The target is the peptidoglycan binding-like domain-containing protein from Sordariales.

Target sequence: MHLSTLILAPLLILAAAAQPDCTRADHYKPGSTAIYMPFRGNSIECELGIDNNNNGVKALQEQINLCYGRYLDAKLSVDGDFGPKTRTAVRVVQGRVGAQVDGRYGPETRGLMNWGVYFNGNPSDVVCKTLAKWRSS

Starting nanobody, numbered sequentially along the chain: QVQLQESGGGLVQAGGSLRLSCAASAAIFSTNTMGWYRQAPGKERAAAAAATPAGVTGAADSVKGRFTISRDNAKNTVYLQMNSLKPEDTAVYYCAAIPGFRRDPEYWGQGTQVTVSS

Folding the sequences together gives this model.
Amino acid sequence: MHLSTLILAPLLILAAAAQPDCTRADHYKPGSTAIYMPFRGNSIECELGIDNNNNGVKALQEQINLCYGRYLDAKLSVDGDFGPKTRTAVRVVQGRVGAQVDGRYGPETRGLMNWGVYFNGNPSDVVCKTLAKWRSS
Amino acid sequence: QVQLQESGGGLVQAGGSLRLSCAASAAIFSTNTMGWYRQAPGKERAAAAAATPAGVTGAADSVKGRFTISRDNAKNTVYLQMNSLKPEDTAVYYCAAIPGFRRDPEYWGQGTQVTVSS
Repeated sequence: MHLSTLILAPLLILAAAAQPDCTRADHYKPGSTAIYMPFRGNSIECELGIDNNNNGVKALQEQINLCYGRYLDAKLSVDGDFGPKTRTAVRVVQGRVGAQVDGRYGPETRGLMNWGVYFNGNPSDVVCKTLAKWRSS
Repeated sequence: QVQLQESGGGLVQAGGSLRLSCAASAAIFSTNTMGWYRQAPGKERAAAAAATPAGVTGAADSVKGRFTISRDNAKNTVYLQMNSLKPEDTAVYYCAAIPGFRRDPEYWGQGTQVTVSS
């Protein structure tokens, strides 16, 4: 008589710590290339969601249009208002990159999504890369 | 139907200034990078300057410090301020809307002639 006890240890899902809201936009680590991203103060470690209204939201909307616009029913207005259309677009991005599909821009989505990389600050000469691939090139 | 309309071209002496304007429909303007391109006689059309909806701007090395692009989102209009003009700047200048990465411009204006005399 074999008594097998399968103890399934709970999977500890480490949720990313909540970050403060982004409030502005800037070029992240500018050099011969740069990315225009949401910021809080001097940090990219910030989040955006429903009811945020600022230039960080403008940067996010623009970057989604740039790298994911072909996957949207319509491009986002770059108005700085994180409303239902922006939430839906973030969910589309999250689904495509394998992030949690919660409609919030946070650390996981930032790390997995592609960003428009501008050569010499020239917005007509851009490629789309993740932050990791951009830093390793 | 005209979706992008340039104005402000003309004849100017070397060292002079000129301001180009490009009016666009709200639908095109609000979602696209707007750019100025130019084509000199016997040359290929080349990018001169661009501005994104979020306000990222840039210019080609050949015109940096002399040409400045700006956007007026309330008027759906992009401007090219051209200072310290040289005979080499003689070209047809085109307004264009650029829809995304690795995409050629999707919409073009008719072009405006800029002629810089010595």

All structures and changes in binding below are a computational model's predictions, not measurements.

## Trial 1: F101->I

F101, in the nanobody's CDR3, rests against L66 on a target helix. With isoleucine there, predicted affinity is essentially unchanged, and the starting design remains the incumbent. I101 keeps the target's L66 and also reaches V126 and C128. A branched aliphatic side chain seems to serve this nonpolar patch about as well as an aromatic ring.

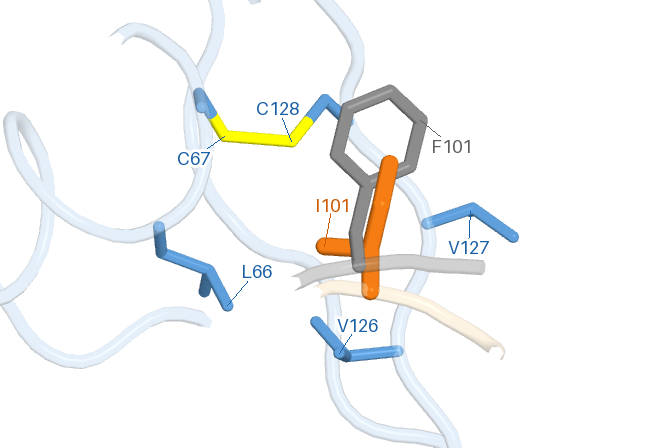
F101->I near target L66, V126 and C128, with the old side chain gray, the new one orange and target residues blue. These views use one predicted model apiece and draw its polar contacts as dashes; the text counts only contacts that most of the models share.

## Trial 2: P99->A

P99 in CDR3 only grazes the target's K75. The alanine variant is a better predicted binder and becomes the incumbent. The backbone of A99 now hydrogen-bonds to that lysine, although the binder's F101 leaves target L66. Removing the proline ring frees the backbone, which probably lets the loop settle more favorably.

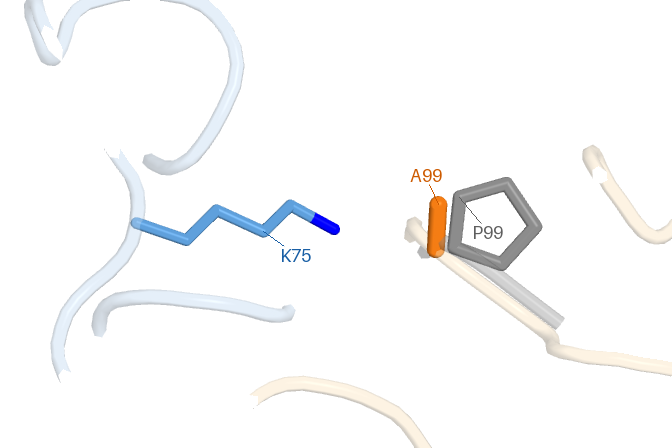
P99->A beside target K75.

## Trial 3: I98->G

I98, at the base of CDR3, lies against S124 in a target loop. Predicted affinity rises with glycine, and the substitution is carried forward.

G98 makes no lasting contact itself, but its surroundings rearrange. The binder's F101 moves from target C128 to S124, R102 meets target V126, and E106 forms a salt bridge with target K75. Binder A99 loses its hydrogen bond to K75, and A50 eases away from S124. The benefit is probably indirect, with the extra room and flexibility letting CDR3 place its other side chains better.

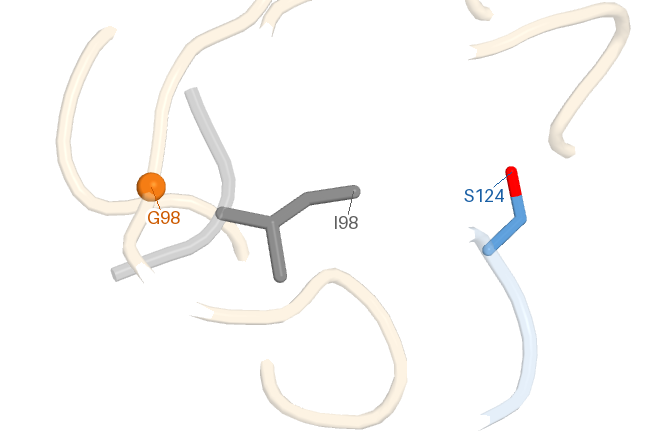
I98->G beside target S124.

## Trial 4: G58->F

G58 in CDR2 skims the target's N122 and P123. Phenylalanine makes a poorer predicted binder and is dropped. Its ring does lie against target G121, N122 and P123, so added contact is not enough. The bulk may keep this loop from seating closely against the nanobody.

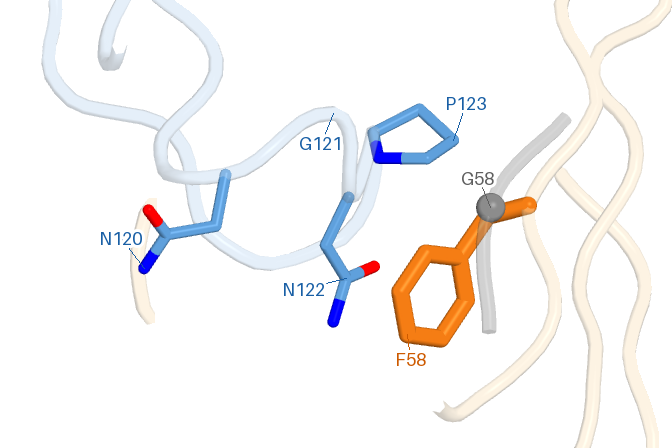
G58->F against the target loop from N120 to P123.

## Trial 5: T52->G

T52 in CDR2 hydrogen-bonds to E62 on the target helix and presses against both E62 and P123. Without its side chain, predicted affinity falls, so the threonine stays.

G52 hardly reaches either residue, and the binder's A54 loses its backbone hydrogen bond to E62. New contacts from binder T33 to target P123 and from binder P53 to E62 do not compensate. Threonine likely fits because it offers a hydroxyl to the carboxylate and a little nonpolar surface to the proline.

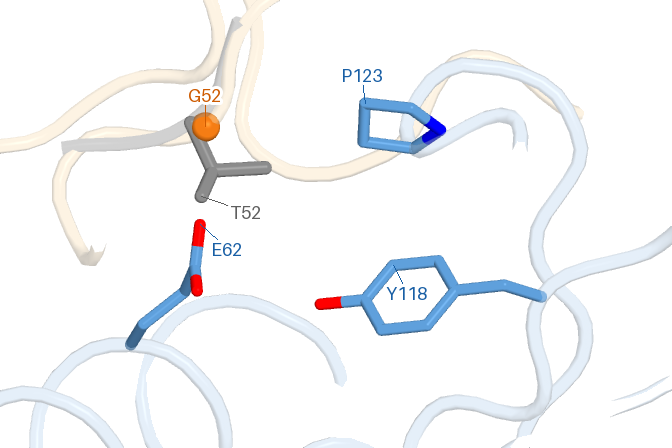
T52->G with target E62, Y118 and P123.

## Trial 6: A54->D/G100->D

A54 in CDR2 nestles among the target's Y36, K58 and E62, with a backbone hydrogen bond to E62. G100 in CDR3 brushes target L66 and V126. The double aspartate variant is a far poorer predicted binder and is discarded.

The model cannot place it reliably, so there are no new contacts to read. D54 would bring a negative charge near target E62, and D100 would put one beside nonpolar side chains. Either could be responsible.

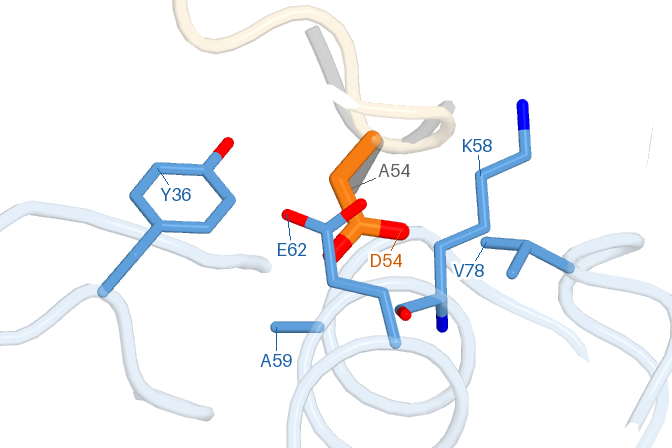
A54->D, with the variant laid onto the incumbent's pose, near target Y36, K58 and E62.

## Trial 7: T31->W/A54->K

T31 in CDR1 leans on the target's K75, while A54 occupies its niche by target Y36, K58 and E62. Predicted affinity falls sharply, and the incumbent stands.

No trustworthy complex emerges. Lysine might have complemented target E62, but it is long and would also approach K58, and tryptophan needs much more room than threonine. Since both charges at binder position 54 appear in poor variants, size may be the problem, though each came with a second substitution.

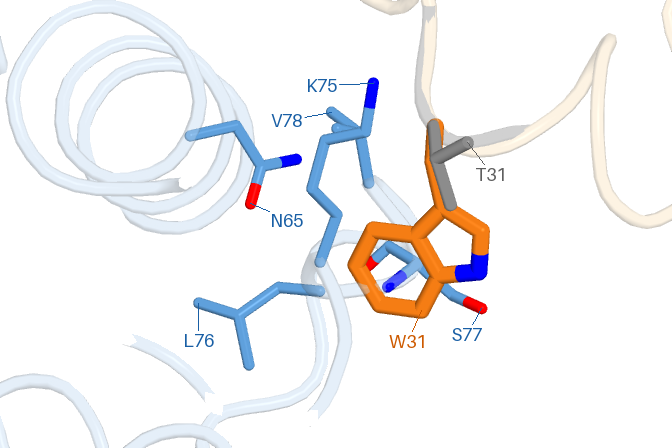
T31->W, with the variant laid onto the incumbent's pose, near target N65 and K75 through V78.

## Trial 8: S30->A/F101->M

S30 in CDR1 shares a backbone-to-backbone hydrogen bond with the target's V78, and F101 now sits against target S124. The pair leaves predicted affinity about level and is not kept.

A30 preserves the bond, as expected for one that needs no side chain. M101 makes only glancing contact with target V126, while binder A50 returns to S124. Neither the serine hydroxyl nor the phenylalanine ring appears essential.

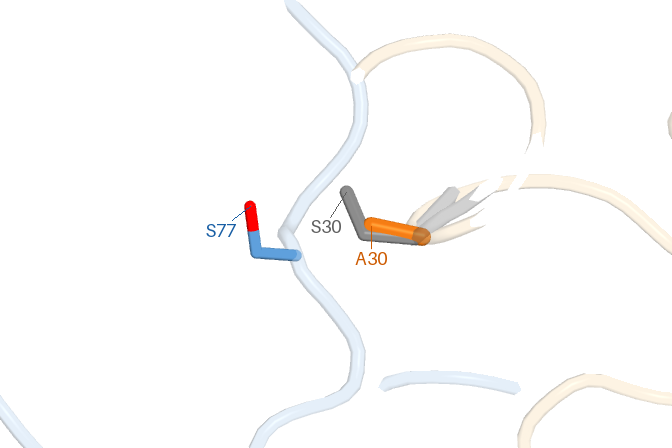
S30->A beside target S77.

## Trial 9: T52->Y/A54->L

In CDR2, T52 and A54 both hydrogen-bond to the target's E62, the first also touching target P123 and the second Y36 and K58. This variant is a much poorer predicted binder, and both original residues stay. Its position on the target is too uncertain to interpret. Enlarging two closely fitted residues plausibly crowds the helix, but their effects cannot be separated.

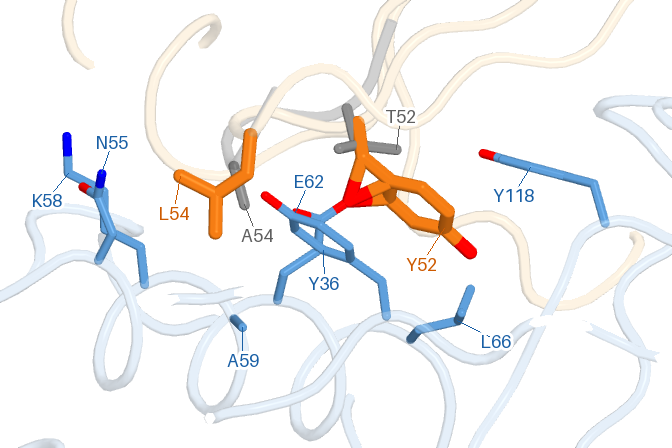
T52->Y/A54->L among target residues including Y36, K58, E62 and Y118.

## Trial 10: A50->G/F101->R

A50 in CDR2 lightly touches the target's P123 and S124, and F101 in CDR3 rests on S124. Predicted affinity rises, and both substitutions enter the incumbent.

R101 lies along target F119, D125 and V127, forms a salt bridge with D125, and pairs its backbone with that of V126. The backbone of G50 hydrogen-bonds to target N122. The nanobody's framework joins in: A47 meets target S124, the A49 backbone hydrogen-bonds to it, and D61 touches target N120. In exchange, the binder gives up S30's bond to V78, A54's contact with Y36 and R102's with V126.

Arginine suits this strand, with a long stem for the nonpolar residues and a charged tip for the aspartate. Losing the alanine methyl may also let the target loop come closer. Neither substitution is tested alone, so the gain belongs to the pair.

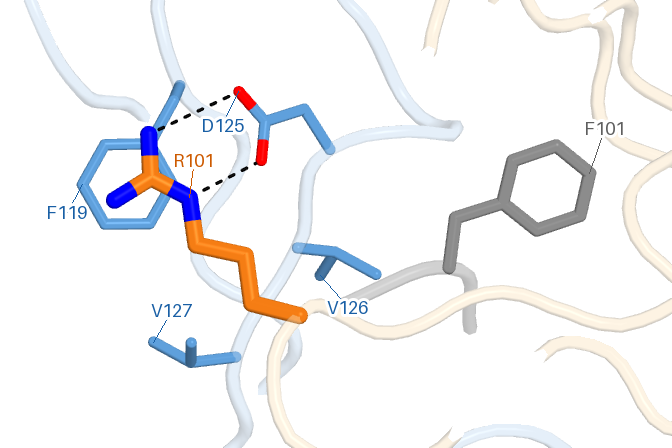
F101->R, with the old binder laid onto the new pose, beside target F119, D125, V126 and V127.

## Trial 11: T31->D

T31 in CDR1 now makes a backbone hydrogen bond to the target's N65 as well as leaning on K75. With aspartate the design is a poorer predicted binder, so T31 is retained.

D31 forms no salt bridge with the lysine and stays only loosely near target N65 and K75 through V78. Binder R102 gains a contact with target V127, which is not enough. Threonine's close fit apparently matters more here than an opposite charge.

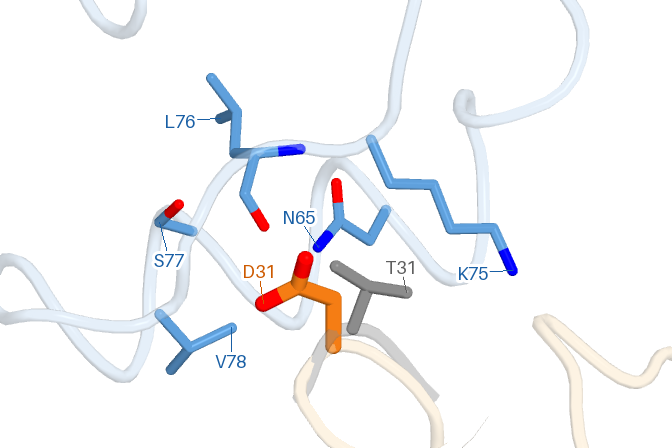
T31->D near target N65 and K75 through V78.

## Trial 12: P53->V

P53 in CDR2 sits against V78 in a target loop. Valine lowers predicted affinity and is rejected. V53 keeps that contact and adds a backbone hydrogen bond to target E62, but binder A54 no longer fits snugly against the glutamate. Proline's rigidity may hold the CDR2 turn in a useful shape.

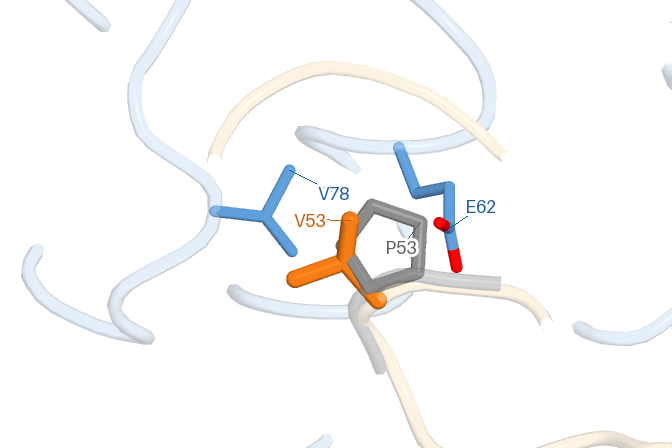
P53->V with target E62 and V78.

## Trial 13: G58->F/A99->E

G58 in CDR2 skirts the target's G121, N122 and P123, and A99 in CDR3 now contacts target S124. Predicted affinity drops steeply, leaving the incumbent in place.

The nanobody shifts on the target. F58 covers target Y118 and G121 through P123, while E99 only brushes K75. Binder T33 gains a hydrogen bond to target Y118, and binder Y37 meets P123. However, binder A47 and A49 lose their hold on S124, and T31 loses its bond to N65. Phenylalanine was already unfavorable on an earlier incumbent, and the glutamate may add to the cost, though its share is unknown.

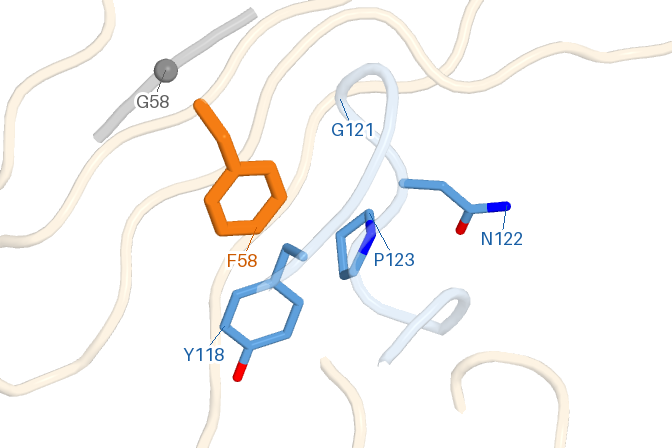
G58->F against target Y118, G121, N122 and P123.

## Trial 14: T33->D/G50->D

T33 in CDR1 rests on the target's P123, and G50 in CDR2 hydrogen-bonds through its backbone to target N122. The result is a far poorer predicted binder and is set aside. The model finds no dependable arrangement for it. Two carboxylates in this close-fitting region would probably be costly to bury and might repel target D125, but neither can be singled out.

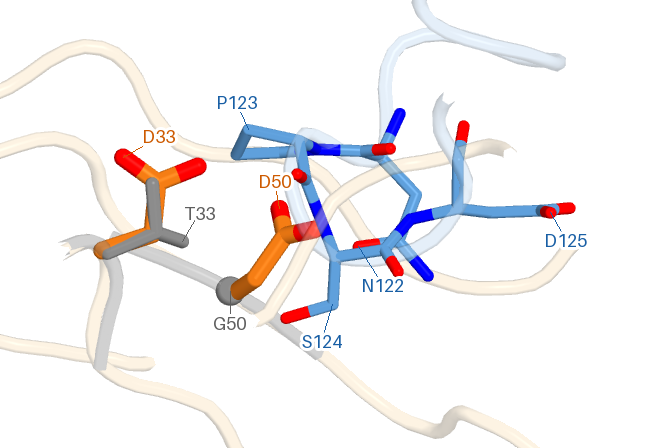
T33->D/G50->D, with the variant laid onto the incumbent's pose, near target N122 through D125.

## Trial 15: G58->I

G58 in CDR2 has only faint contact with the target's G121 through P123. Predicted affinity falls with isoleucine, and glycine is kept.

I58 meets target Y118, G121 and P123, and the nanobody is displaced. Binder S30 regains its backbone bond to V78, T33 hydrogen-bonds to Y118, and Y37 reaches P123. Meanwhile binder A47 and A49 release target S124, and G50 releases N122. As with phenylalanine, a large side chain here seems to disturb the seating of the target loop.

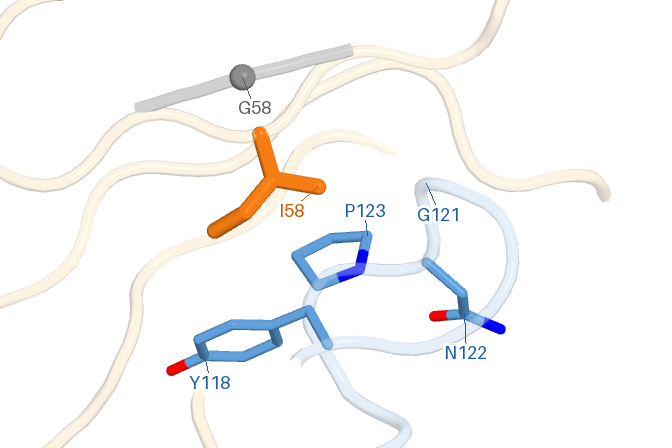
G58->I against target Y118, G121, N122 and P123.

## Trial 16: T57->Y

T57 in CDR2 is at the margin of the target's G121 and P123. Tyrosine makes no appreciable difference to predicted affinity and is not adopted. Y57 stays just as marginal, suggesting that the larger ring finds little to engage.

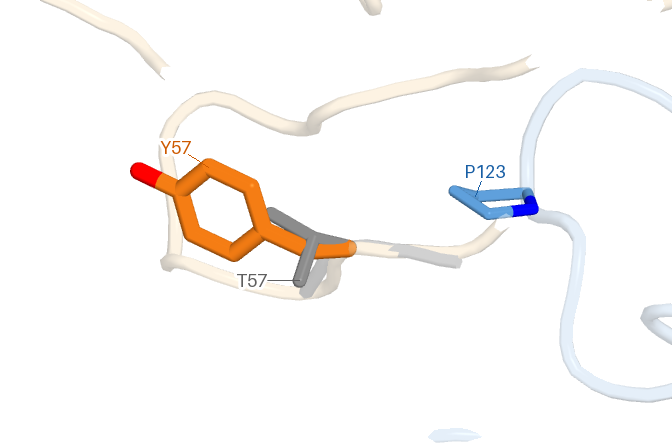
T57->Y near target P123.

## The resulting design

The best design is the incumbent from trial 10, carrying A50->G/I98->G/P99->A/F101->R. It is a far better predicted binder than the start, and its interface is modelled with confidence.

Final sequence: QVQLQESGGGLVQAGGSLRLSCAASAAIFSTNTMGWYRQAPGKERAAAAGATPAGVTGAADSVKGRFTISRDNAKNTVYLQMNSLKPEDTAVYYCAAGAGRRRDPEYWGQGTQVTVSS

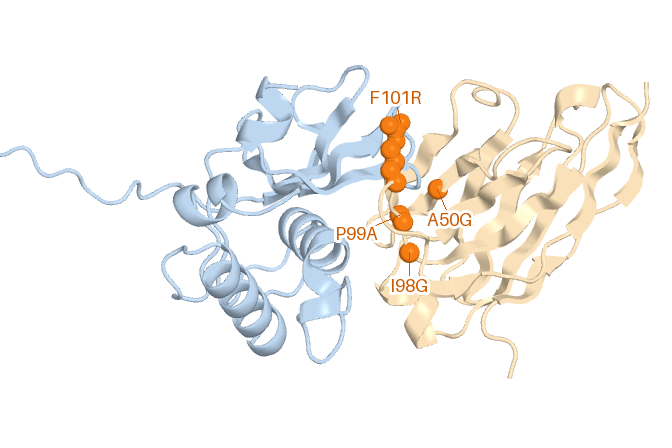
The final complex, with the target pale blue, the nanobody pale orange and side chains that differ from the start shown as orange spheres.

## What the predictions favor

At the target's helix, the predictions favor a compact CDR2 turn. Binder T52 supplies a hydroxyl to E62, a small A54 adds a backbone bond to it, and a rigid P53 rests on nearby V78. Binder V56 provides nonpolar contact with target H27, Y36, Y118 and P123.

The target's N120 to S124 loop appears to want room and backbone hydrogen bonds. The favored design has glycine at binder positions 50 and 58, T33 against P123, and framework Y37, A47 and A49 around S124, with D61 and K64 at N120.

In CDR3, the predictions favor small residues at 98 and 99. Together with G50, they favor arginine at 101, which pairs with target D125 and lies along F119 and V127. Target K75 is held by binder T31, a hydrogen bond from N32 and a salt bridge from E106.

The predictions argue against bulk at binder position 58, aspartate at 31, and giving up the hydroxyl-bearing T52 or the rigid P53. Large or charged residues at 54, and aspartates at 33, 50 and 100, also look risky, although they appear only in paired substitutions. Added contact tends not to help when it disturbs the fit around target E62 or S124.